Engineer: The target is a bacterial type II toxin-antitoxin system mRNA interferase toxin of the RelE/StbE family. Both chains are numbered sequentially as shown.
Target sequence: MVLFLTKTFQKNFQKLPKNIQTKVENSLRKIHLNPYTGKKLLGELEGEFSFRLGKYRIIYFIYREKNIWIETVRHRKDVYKKK
Starting nanobody: QVQLQESGGGLVQAGGSLRLTCALSERTSNSNVLGWFRQPPGKEREFVASLIVVFGSTHYTDSVKGRFTISRDNAENTLYLQMNSLKTEDTAVYYCAASRRVFFTTGNPYDYWGQGTQVTVSS

Co-folded model of the target and the binder:
């Protein structure tokens, strides 16, 4: 399994405080080990997953069982907003 | 077309230093993981060091920790391997490698490989 980081994720990540950036990297290591560790989303985001990191959420989806697309990291209040 | 090109190899005495350079192309300059590998005489290619570009995190094989440093100069699209306190067992052909994918293991899913540069450490 491999991770793909979208441009949206990379932009959002660079805006985060350094201590949160480190925690995001550690969270991606956990998702890489077990992609189903996040919460499966419903409604408009059906098919996507959310990994909780304090006030933030990492949004991702699994493509063809082997590819994990890390779509964004957002504040929990913004999870259901369009990019 | 060459996507990665190593240089800076040569003959060096044990205890000496050498800096390897890997020129990145337009295609490889946006890679997410960069790495250095080496192939000692008569042995399989082995992992040396990696850099996960977006995080700036590095990983080294145990035998080179504290002696080798991987780094990147984004302005020059160049990857480096600074090798200090060289030992005869560091003698190998050194390869740089690049991947569009992010991985946290030392495994080998790299997409692009250089042609290699010889490093010979004499006693």
The structures and the binding outcomes we discuss are all computed, so each effect is a prediction and not a measurement.

Engineer: The first mutant is S57A/V102I/F104L. What happens when Ser57 in CDR2 and Val102 and Phe104 in CDR3 all change together?

Analyst: Predicted binding is reduced, so the starting design stays the best. In it, the binder's Ser57 hydrogen-bonds to the target's Glu25, Val102 pairs backbone to backbone with Leu3 and packs against Leu3 and Leu5, and Phe104 covers Leu3, Leu28, Arg29 and His32. The model can't place the mutant with confidence. Alanine can't make serine's side-chain hydrogen bond, which may contribute, but the three mutations aren't separated.

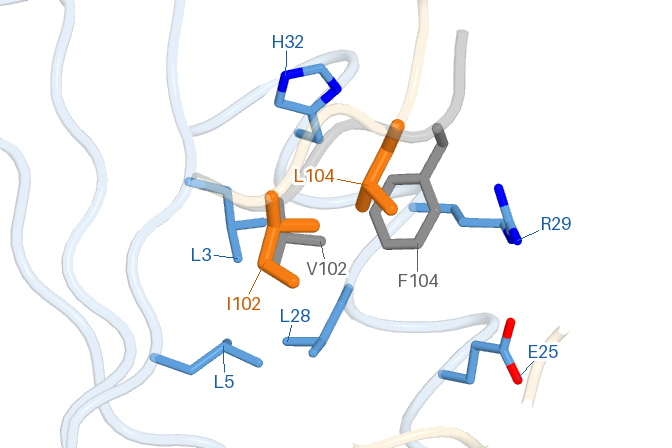
Close-up of F104L and V102I, with old side chains gray, new ones orange and the target's Leu3, Leu5, Glu25, Leu28, Arg29 and His32 blue. These views use one predicted model apiece and draw its polar contacts as dashes; only those that persist from model to model count as bonds in the text.

Engineer: Next is I52R/V102I, again on the starting design. Ile52 sits in CDR2. How does this pair do?

Analyst: It is less likely to bind, by the model. Ile52 only grazes the target's Glu25 and Arg29 to begin with, while Val102 is the strand-pairing residue on Leu3. Neither new side chain gets a reliable placement. Arginine at 52 may bring unwelcome positive charge near Arg29, though V102I could equally be at fault.

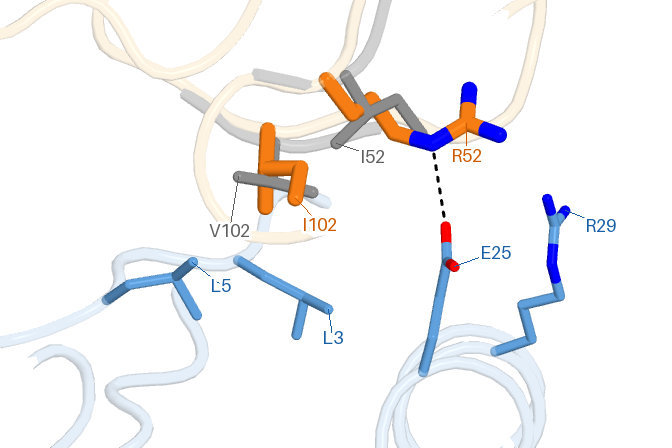
Close-up of V102I and I52R, with the target's Leu3, Leu5, Glu25 and Arg29.

Engineer: Now V54I/P109E: a CDR2 residue that packs on the target's Leu5 and Phe13, and a CDR3 residue with no lasting contact. Does the mutant gain or lose?

Analyst: It gains: the pair is predicted to boost binding, and both mutations are carried forward. Ile54 keeps Leu5 and Phe13 and also reaches Gln10, which fits a slightly larger greasy side chain. Glu109 still has no steady partner on the target. The contacts point to Ile54, but nothing here tests either mutation alone.

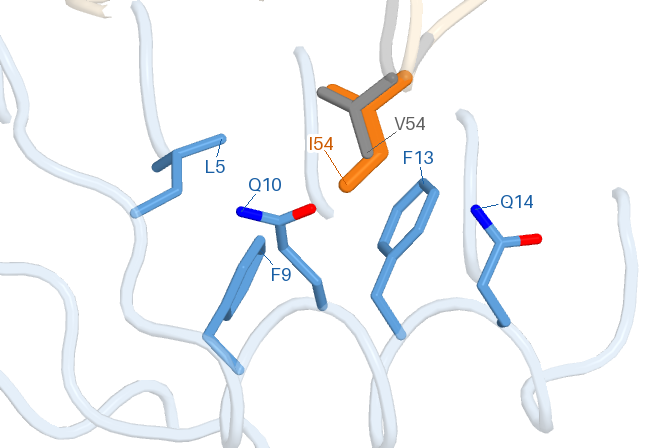
Close-up of V54I, with the target's Leu5, Phe9, Gln10, Phe13 and Gln14.

Engineer: On the best design so far, now with Ile54 and Glu109, consider S29D alone, in CDR1.

Analyst: That mutation is predicted to diminish binding, and it is dropped. Neither Ser29 nor Asp29 makes a steady contact with the target, so the contacts don't explain the result.

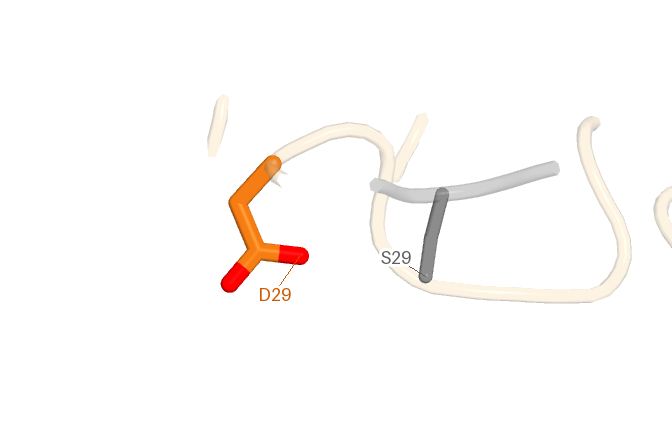
Close-up of S29D, with the old binder laid onto the new pose and no target residue close enough to be drawn.

Engineer: What about T28I/F104W/T106S, which touches CDR1 and two places in CDR3?

Analyst: Predicted binding is sharply reduced. Phe104 packs on the target's Leu3, Leu28, Arg29 and His32 beforehand, whereas Thr28 and Thr106 have no lasting contact. Afterwards the modelled pose is too uncertain to say what any of the three does, so the loss can't be assigned yet.

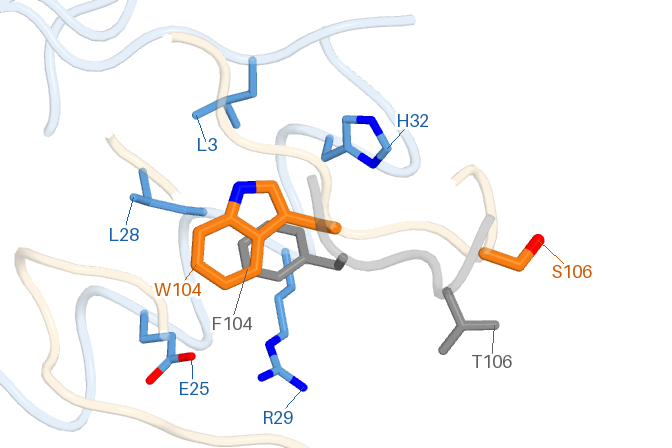
Close-up of F104W and T106S, with the target's Leu3, Glu25, Leu28, Arg29 and His32.

Engineer: Then take F104W by itself, on the same best design so far.

Analyst: Predicted binding is essentially unchanged, and Phe104 is kept. Trp104 holds all four of phenylalanine's contacts and adds a hydrogen bond to the target's Glu25, while the binder's Val102 stops packing on Leu3. The gain and the loss may offset each other. It also suggests that tryptophan alone doesn't account for the previous mutant's large drop.

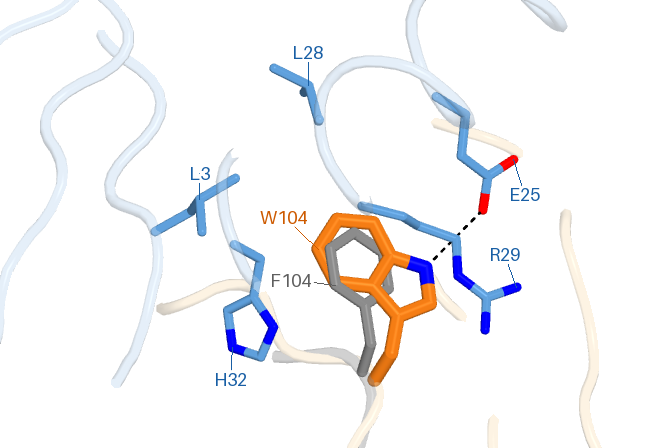
Close-up of F104W, with the target's Leu3, Glu25, Leu28, Arg29 and His32.

Engineer: And F104P, which replaces that aromatic ring with a small, rigid residue?

Analyst: There is no real change in predicted binding here either, so the design stands. Pro104 loses every steady contact, yet the binder shifts: Phe103 now packs on the target's Leu28 and Arg29, and the binder's His59 hydrogen-bonds to Arg29. In exchange, Arg101 leaves Phe4 and Val102 loses its backbone pairing with Leu3. Neighboring residues may be compensating for the missing ring.

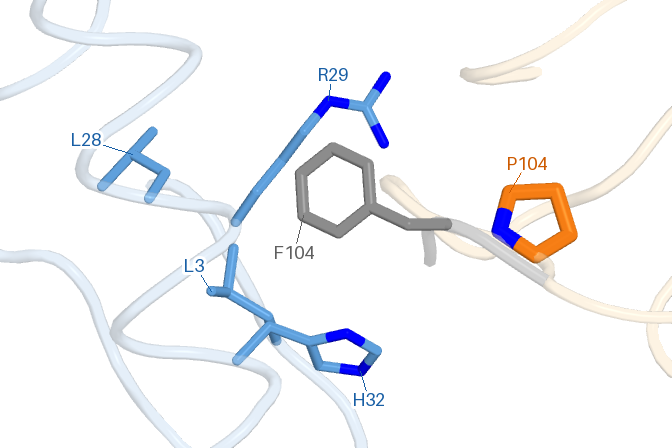
Close-up of F104P, with the target's Leu3, Leu28, Arg29 and His32.

Engineer: The next mutant is F55H/S57W/F104V, with two changes in CDR2 and one in CDR3.

Analyst: By the model it is far less likely to bind. Before the change, Phe55 packs on the target's Phe13, Glu25 and Leu28, and Ser57 hydrogen-bonds to Glu25. No trustworthy pose remains afterwards. Bulky tryptophan in place of small serine may crowd the site, but the mutant doesn't isolate any one cause.

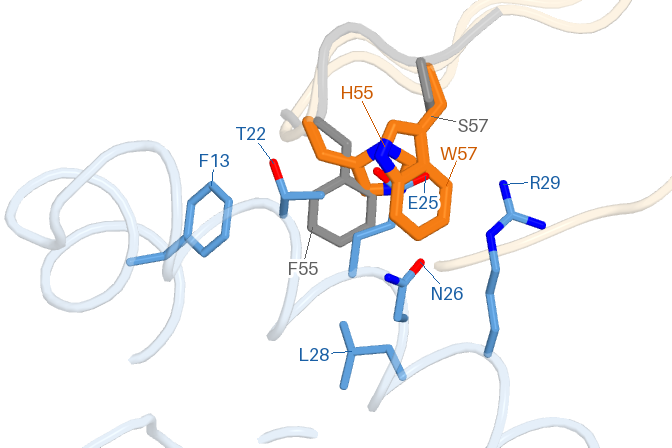
Close-up of F55H and S57W, laid onto the earlier design's pose, with the target's Phe13, Thr22, Glu25, Asn26, Leu28 and Arg29.

Engineer: How does F55I/F104E compare, with both aromatic residues replaced at once?

Analyst: The drop in predicted binding is large again. Phe55 and Phe104 both pack on the target's Leu28, one from CDR2 and the other from CDR3, and the model finds no dependable arrangement without them. Losing two aromatic rings at once is a plausible reason, though the share of each is unknown.

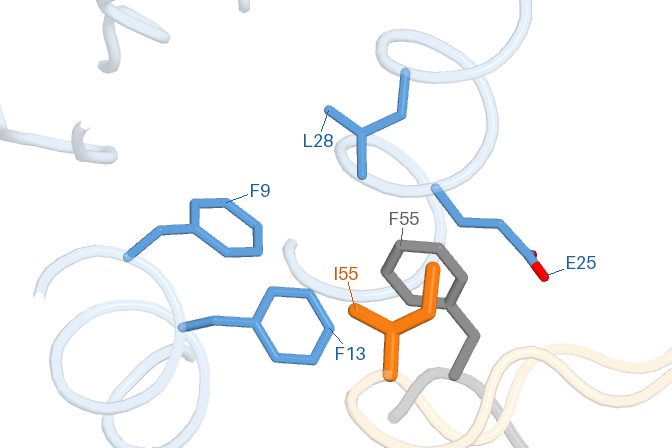
Close-up of F55I, with the target's Phe9, Phe13, Glu25 and Leu28.

Engineer: V102R is a single mutation at the CDR3 residue that pairs with Leu3. What does it do?

Analyst: It is predicted to diminish binding severely, and this time one mutation carries the whole effect. Val102 packs on the target's Leu3 and Leu5, and Arg102 has no credible placement there. A long, charged side chain probably suits that greasy strand poorly.

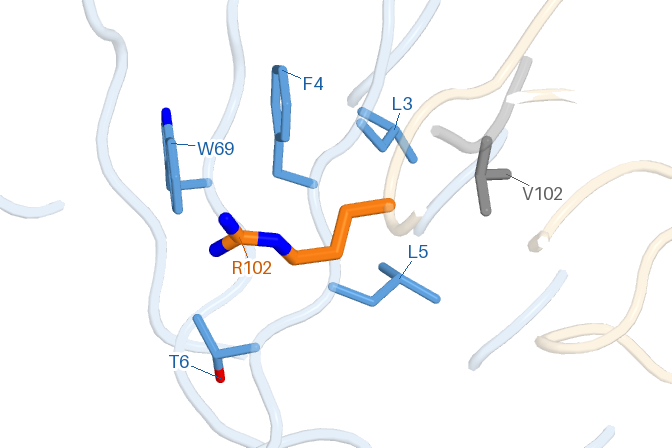
Close-up of V102R, laid onto the earlier design's pose, with the target's Leu3, Phe4, Leu5, Thr6 and Trp69.

Engineer: Staying with position 102, S57R/V102F tries a large hydrophobic residue there and a positive charge at 57.

Analyst: Predicted binding is reduced, although the contacts look respectable. Phe102 keeps the backbone pairing with Leu3 and the packing on Leu3 and Leu5, Arg57 forms a salt bridge with the target's Glu25, and the binder's Ile54 adds Phe9. However, Arg57 also lies close to the target's Arg29, and that like charge may cost more than the salt bridge returns. The two mutations remain unseparated.

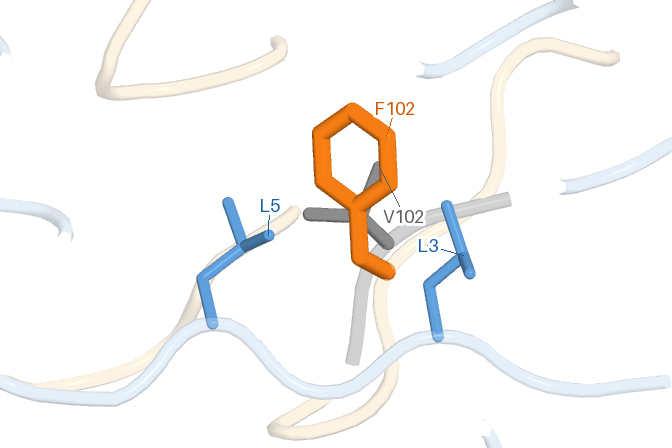
Close-up of V102F, with the target's Leu3 and Leu5.

Engineer: R101G removes a whole side chain from CDR3, one that packs on the target's Val2 and Phe4. What follows?

Analyst: Predicted binding is improved, and Gly101 is carried forward. Glycine only brushes Val2, Leu3 and Phe4, and both Val102 and Phe104 stop packing on Leu3. Meanwhile the side chain of Glu109 gains a hydrogen bond to the backbone of the target's Met1. Taking a charged side chain away from a greasy strand may help, even though the contact list doesn't clearly favor the change.

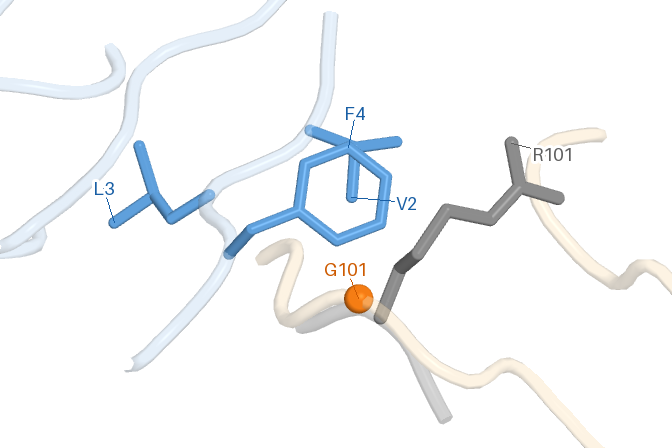
Close-up of R101G, with the target's Val2, Leu3 and Phe4.

Engineer: With Gly101 in place, F104V is tried alone. Phe104 now packs on the target's Leu28, Arg29 and His32.

Analyst: The mutant is less likely to bind, by the model, so Phe104 stays. Val104 makes no steady contact, and Glu109 loses its hydrogen bond to Met1. The binder's Arg100 picks up Phe4, and Val102 and Phe103 pick up Leu3, evidently without making up the difference. Lost contact at 104 can't be the full story, since proline lost it too in the earlier design at no predicted cost.

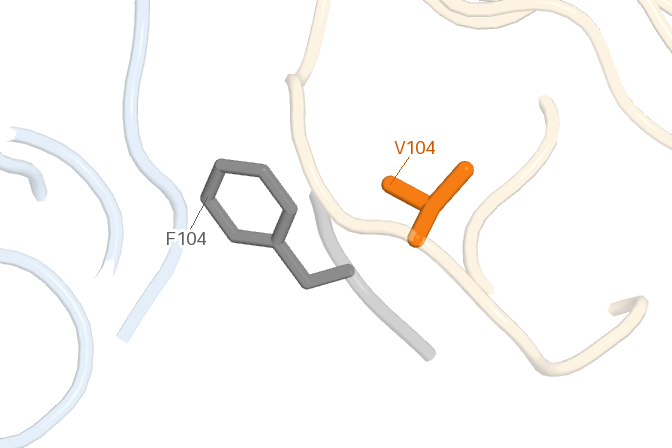
Close-up of F104V, with the old binder laid onto the new pose and no target residue close enough to be drawn.

Engineer: N30D/N108E adds two negative charges, one in CDR1 and one in CDR3. Neither asparagine has a lasting contact beforehand.

Analyst: The pair is predicted to diminish binding, despite a new salt bridge between Asp30 and the target's Lys7. The binder's Asn32 also gains Leu5 and Gln10, and Phe55 gains Val24. Against that, Ile54 loses Leu5, and Phe104 loses Leu28 and Arg29. The new charge contact may not repay the lost hydrophobic packing, and Glu108 touches nothing steadily.

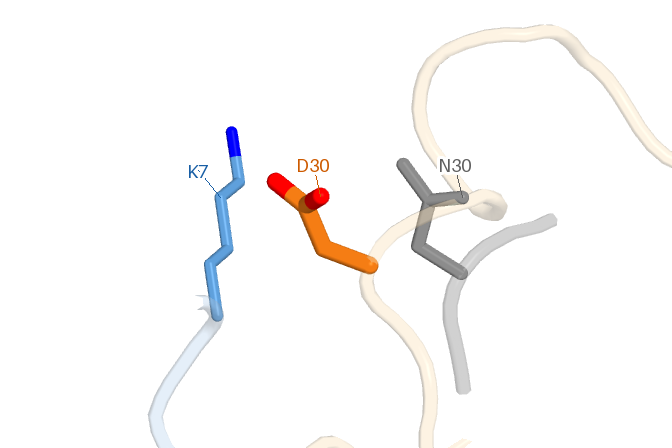
Close-up of N30D, with the target's Lys7.

Engineer: Does F55N/V102F/F103Y fare any differently? Phe103 packs on the target's His32 in the best design so far.

Analyst: Predicted binding falls a long way. The interface can no longer be modelled reliably, so what the three new side chains do is unclear. Polar asparagine is a poor stand-in for Phe55 beside the target's Phe13 and Leu28, which may matter, but the other two mutations could share the blame.

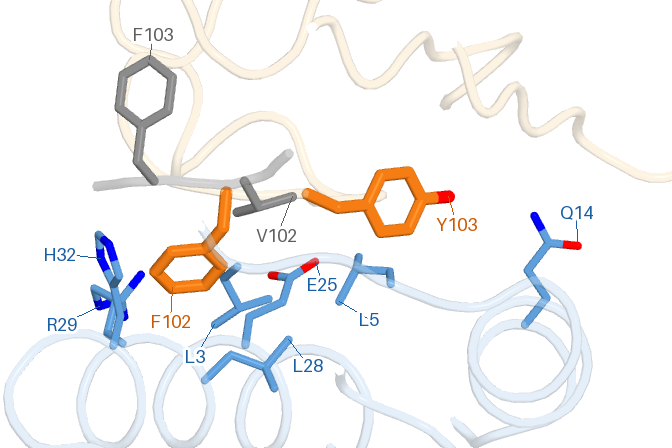
Close-up of V102F and F103Y, with the target's Leu3, Leu5, Gln14, Glu25, Leu28, Arg29 and His32.

Engineer: Now N32G/F55R/F104T, where Asn32 in CDR1 only grazes the target's Gln10.

Analyst: Another large loss in predicted binding, again without a believable pose. Phe55 and Phe104 are the two with real contacts to lose. Arg55 would put positive charge where an aromatic ring sits near the target's Arg29, a likely handicap, though the three mutations can't be told apart.

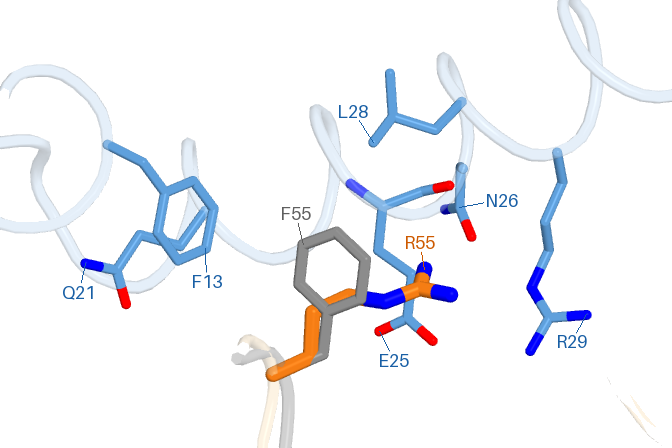
Close-up of F55R, laid onto the earlier design's pose, with the target's Phe13, Gln21, Glu25, Asn26, Leu28 and Arg29.

Engineer: S29D/I52Q/F104L brings back S29D and puts leucine at 104, this time on the design with Ile54, Gly101 and Glu109.

Analyst: The combination is predicted to boost binding, and all three mutations are carried forward. Leu104 gives up Leu28, Arg29 and His32 and packs on the target's Val2, a greasy match. Asp29 has no steady contact, and Gln52 just grazes Arg29. Elsewhere, the binder's Asn30 hydrogen-bonds to Lys7, Phe55 adds Leu5 and Arg100 adds Phe4, while Glu109 loses its hydrogen bond to Met1. No single mutation can claim the gain, and S29D alone did worse in an earlier design.

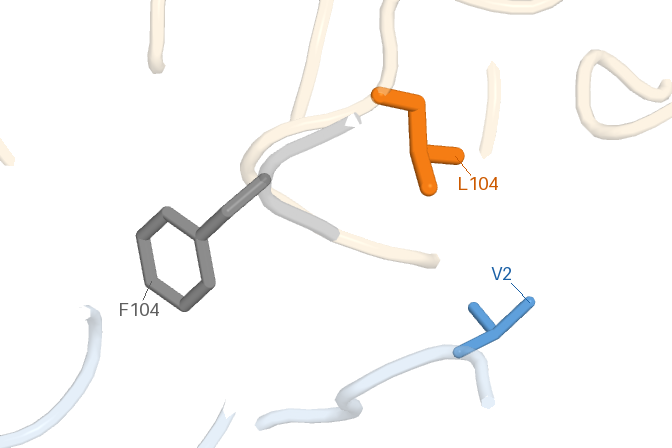
Close-up of F104L, with the old binder laid onto the new pose and the target's Val2.

Engineer: Which design is the best overall?

Analyst: This last one, which carries V54I, P109E, R101G, S29D, I52Q and F104L. Its predicted binding is far better than the starting design's, and its modelled interface is confident.
Best design: QVQLQESGGGLVQAGGSLRLTCALSERTDNSNVLGWFRQPPGKEREFVASLQVIFGSTHYTDSVKGRFTISRDNAENTLYLQMNSLKTEDTAVYYCAASRGVFLTTGNEYDYWGQGTQVTVSS

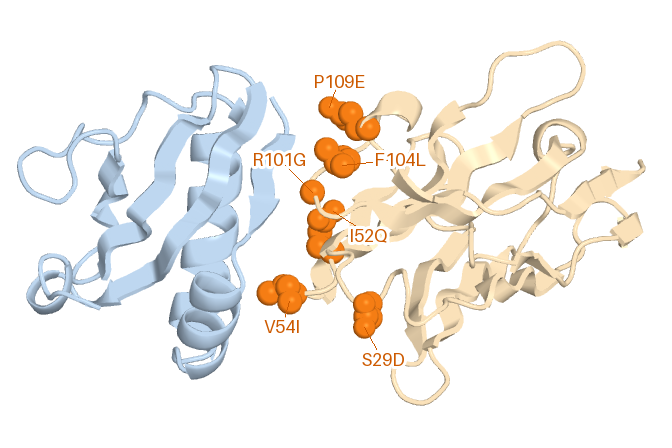
The whole final complex, with the target pale blue, the binder pale orange and the side chains that differ from the start shown as orange spheres.

Engineer: So what does this target want from a binder?

Analyst: The predictions favor a greasy core with a few polar contacts around it. In CDR2, they favor isoleucine at 54, against the target's Leu5, Gln10 and Phe13, and phenylalanine at 55, against Leu5, Phe13, Glu25 and Leu28. Every mutant that replaced Phe55 fell sharply, though always alongside other mutations. Small, polar Ser57 suits Glu25 and Arg29; alanine, tryptophan and arginine there all came in losing combinations.

In CDR3, Val102 is the residue to keep, for its backbone pairing with Leu3 and its packing on Leu3 and Leu5. Arginine there is clearly disfavored, while isoleucine and phenylalanine were never tested alone. Glycine at 101 is favored over arginine.

Position 104 depends on its surroundings. Tryptophan and proline were neutral in one design, valine was worse in a later one, and leucine appears in both a losing and a winning combination. In the final model, Phe103 covers Glu25, Leu28, Arg29 and His32, leaving Leu104 to pack on Val2.

The main things to avoid are charge against the Leu3 and Leu5 strand, and probably extra positive charge near Arg29. A new salt bridge isn't enough by itself: both mutants that gained one were predicted to bind less well.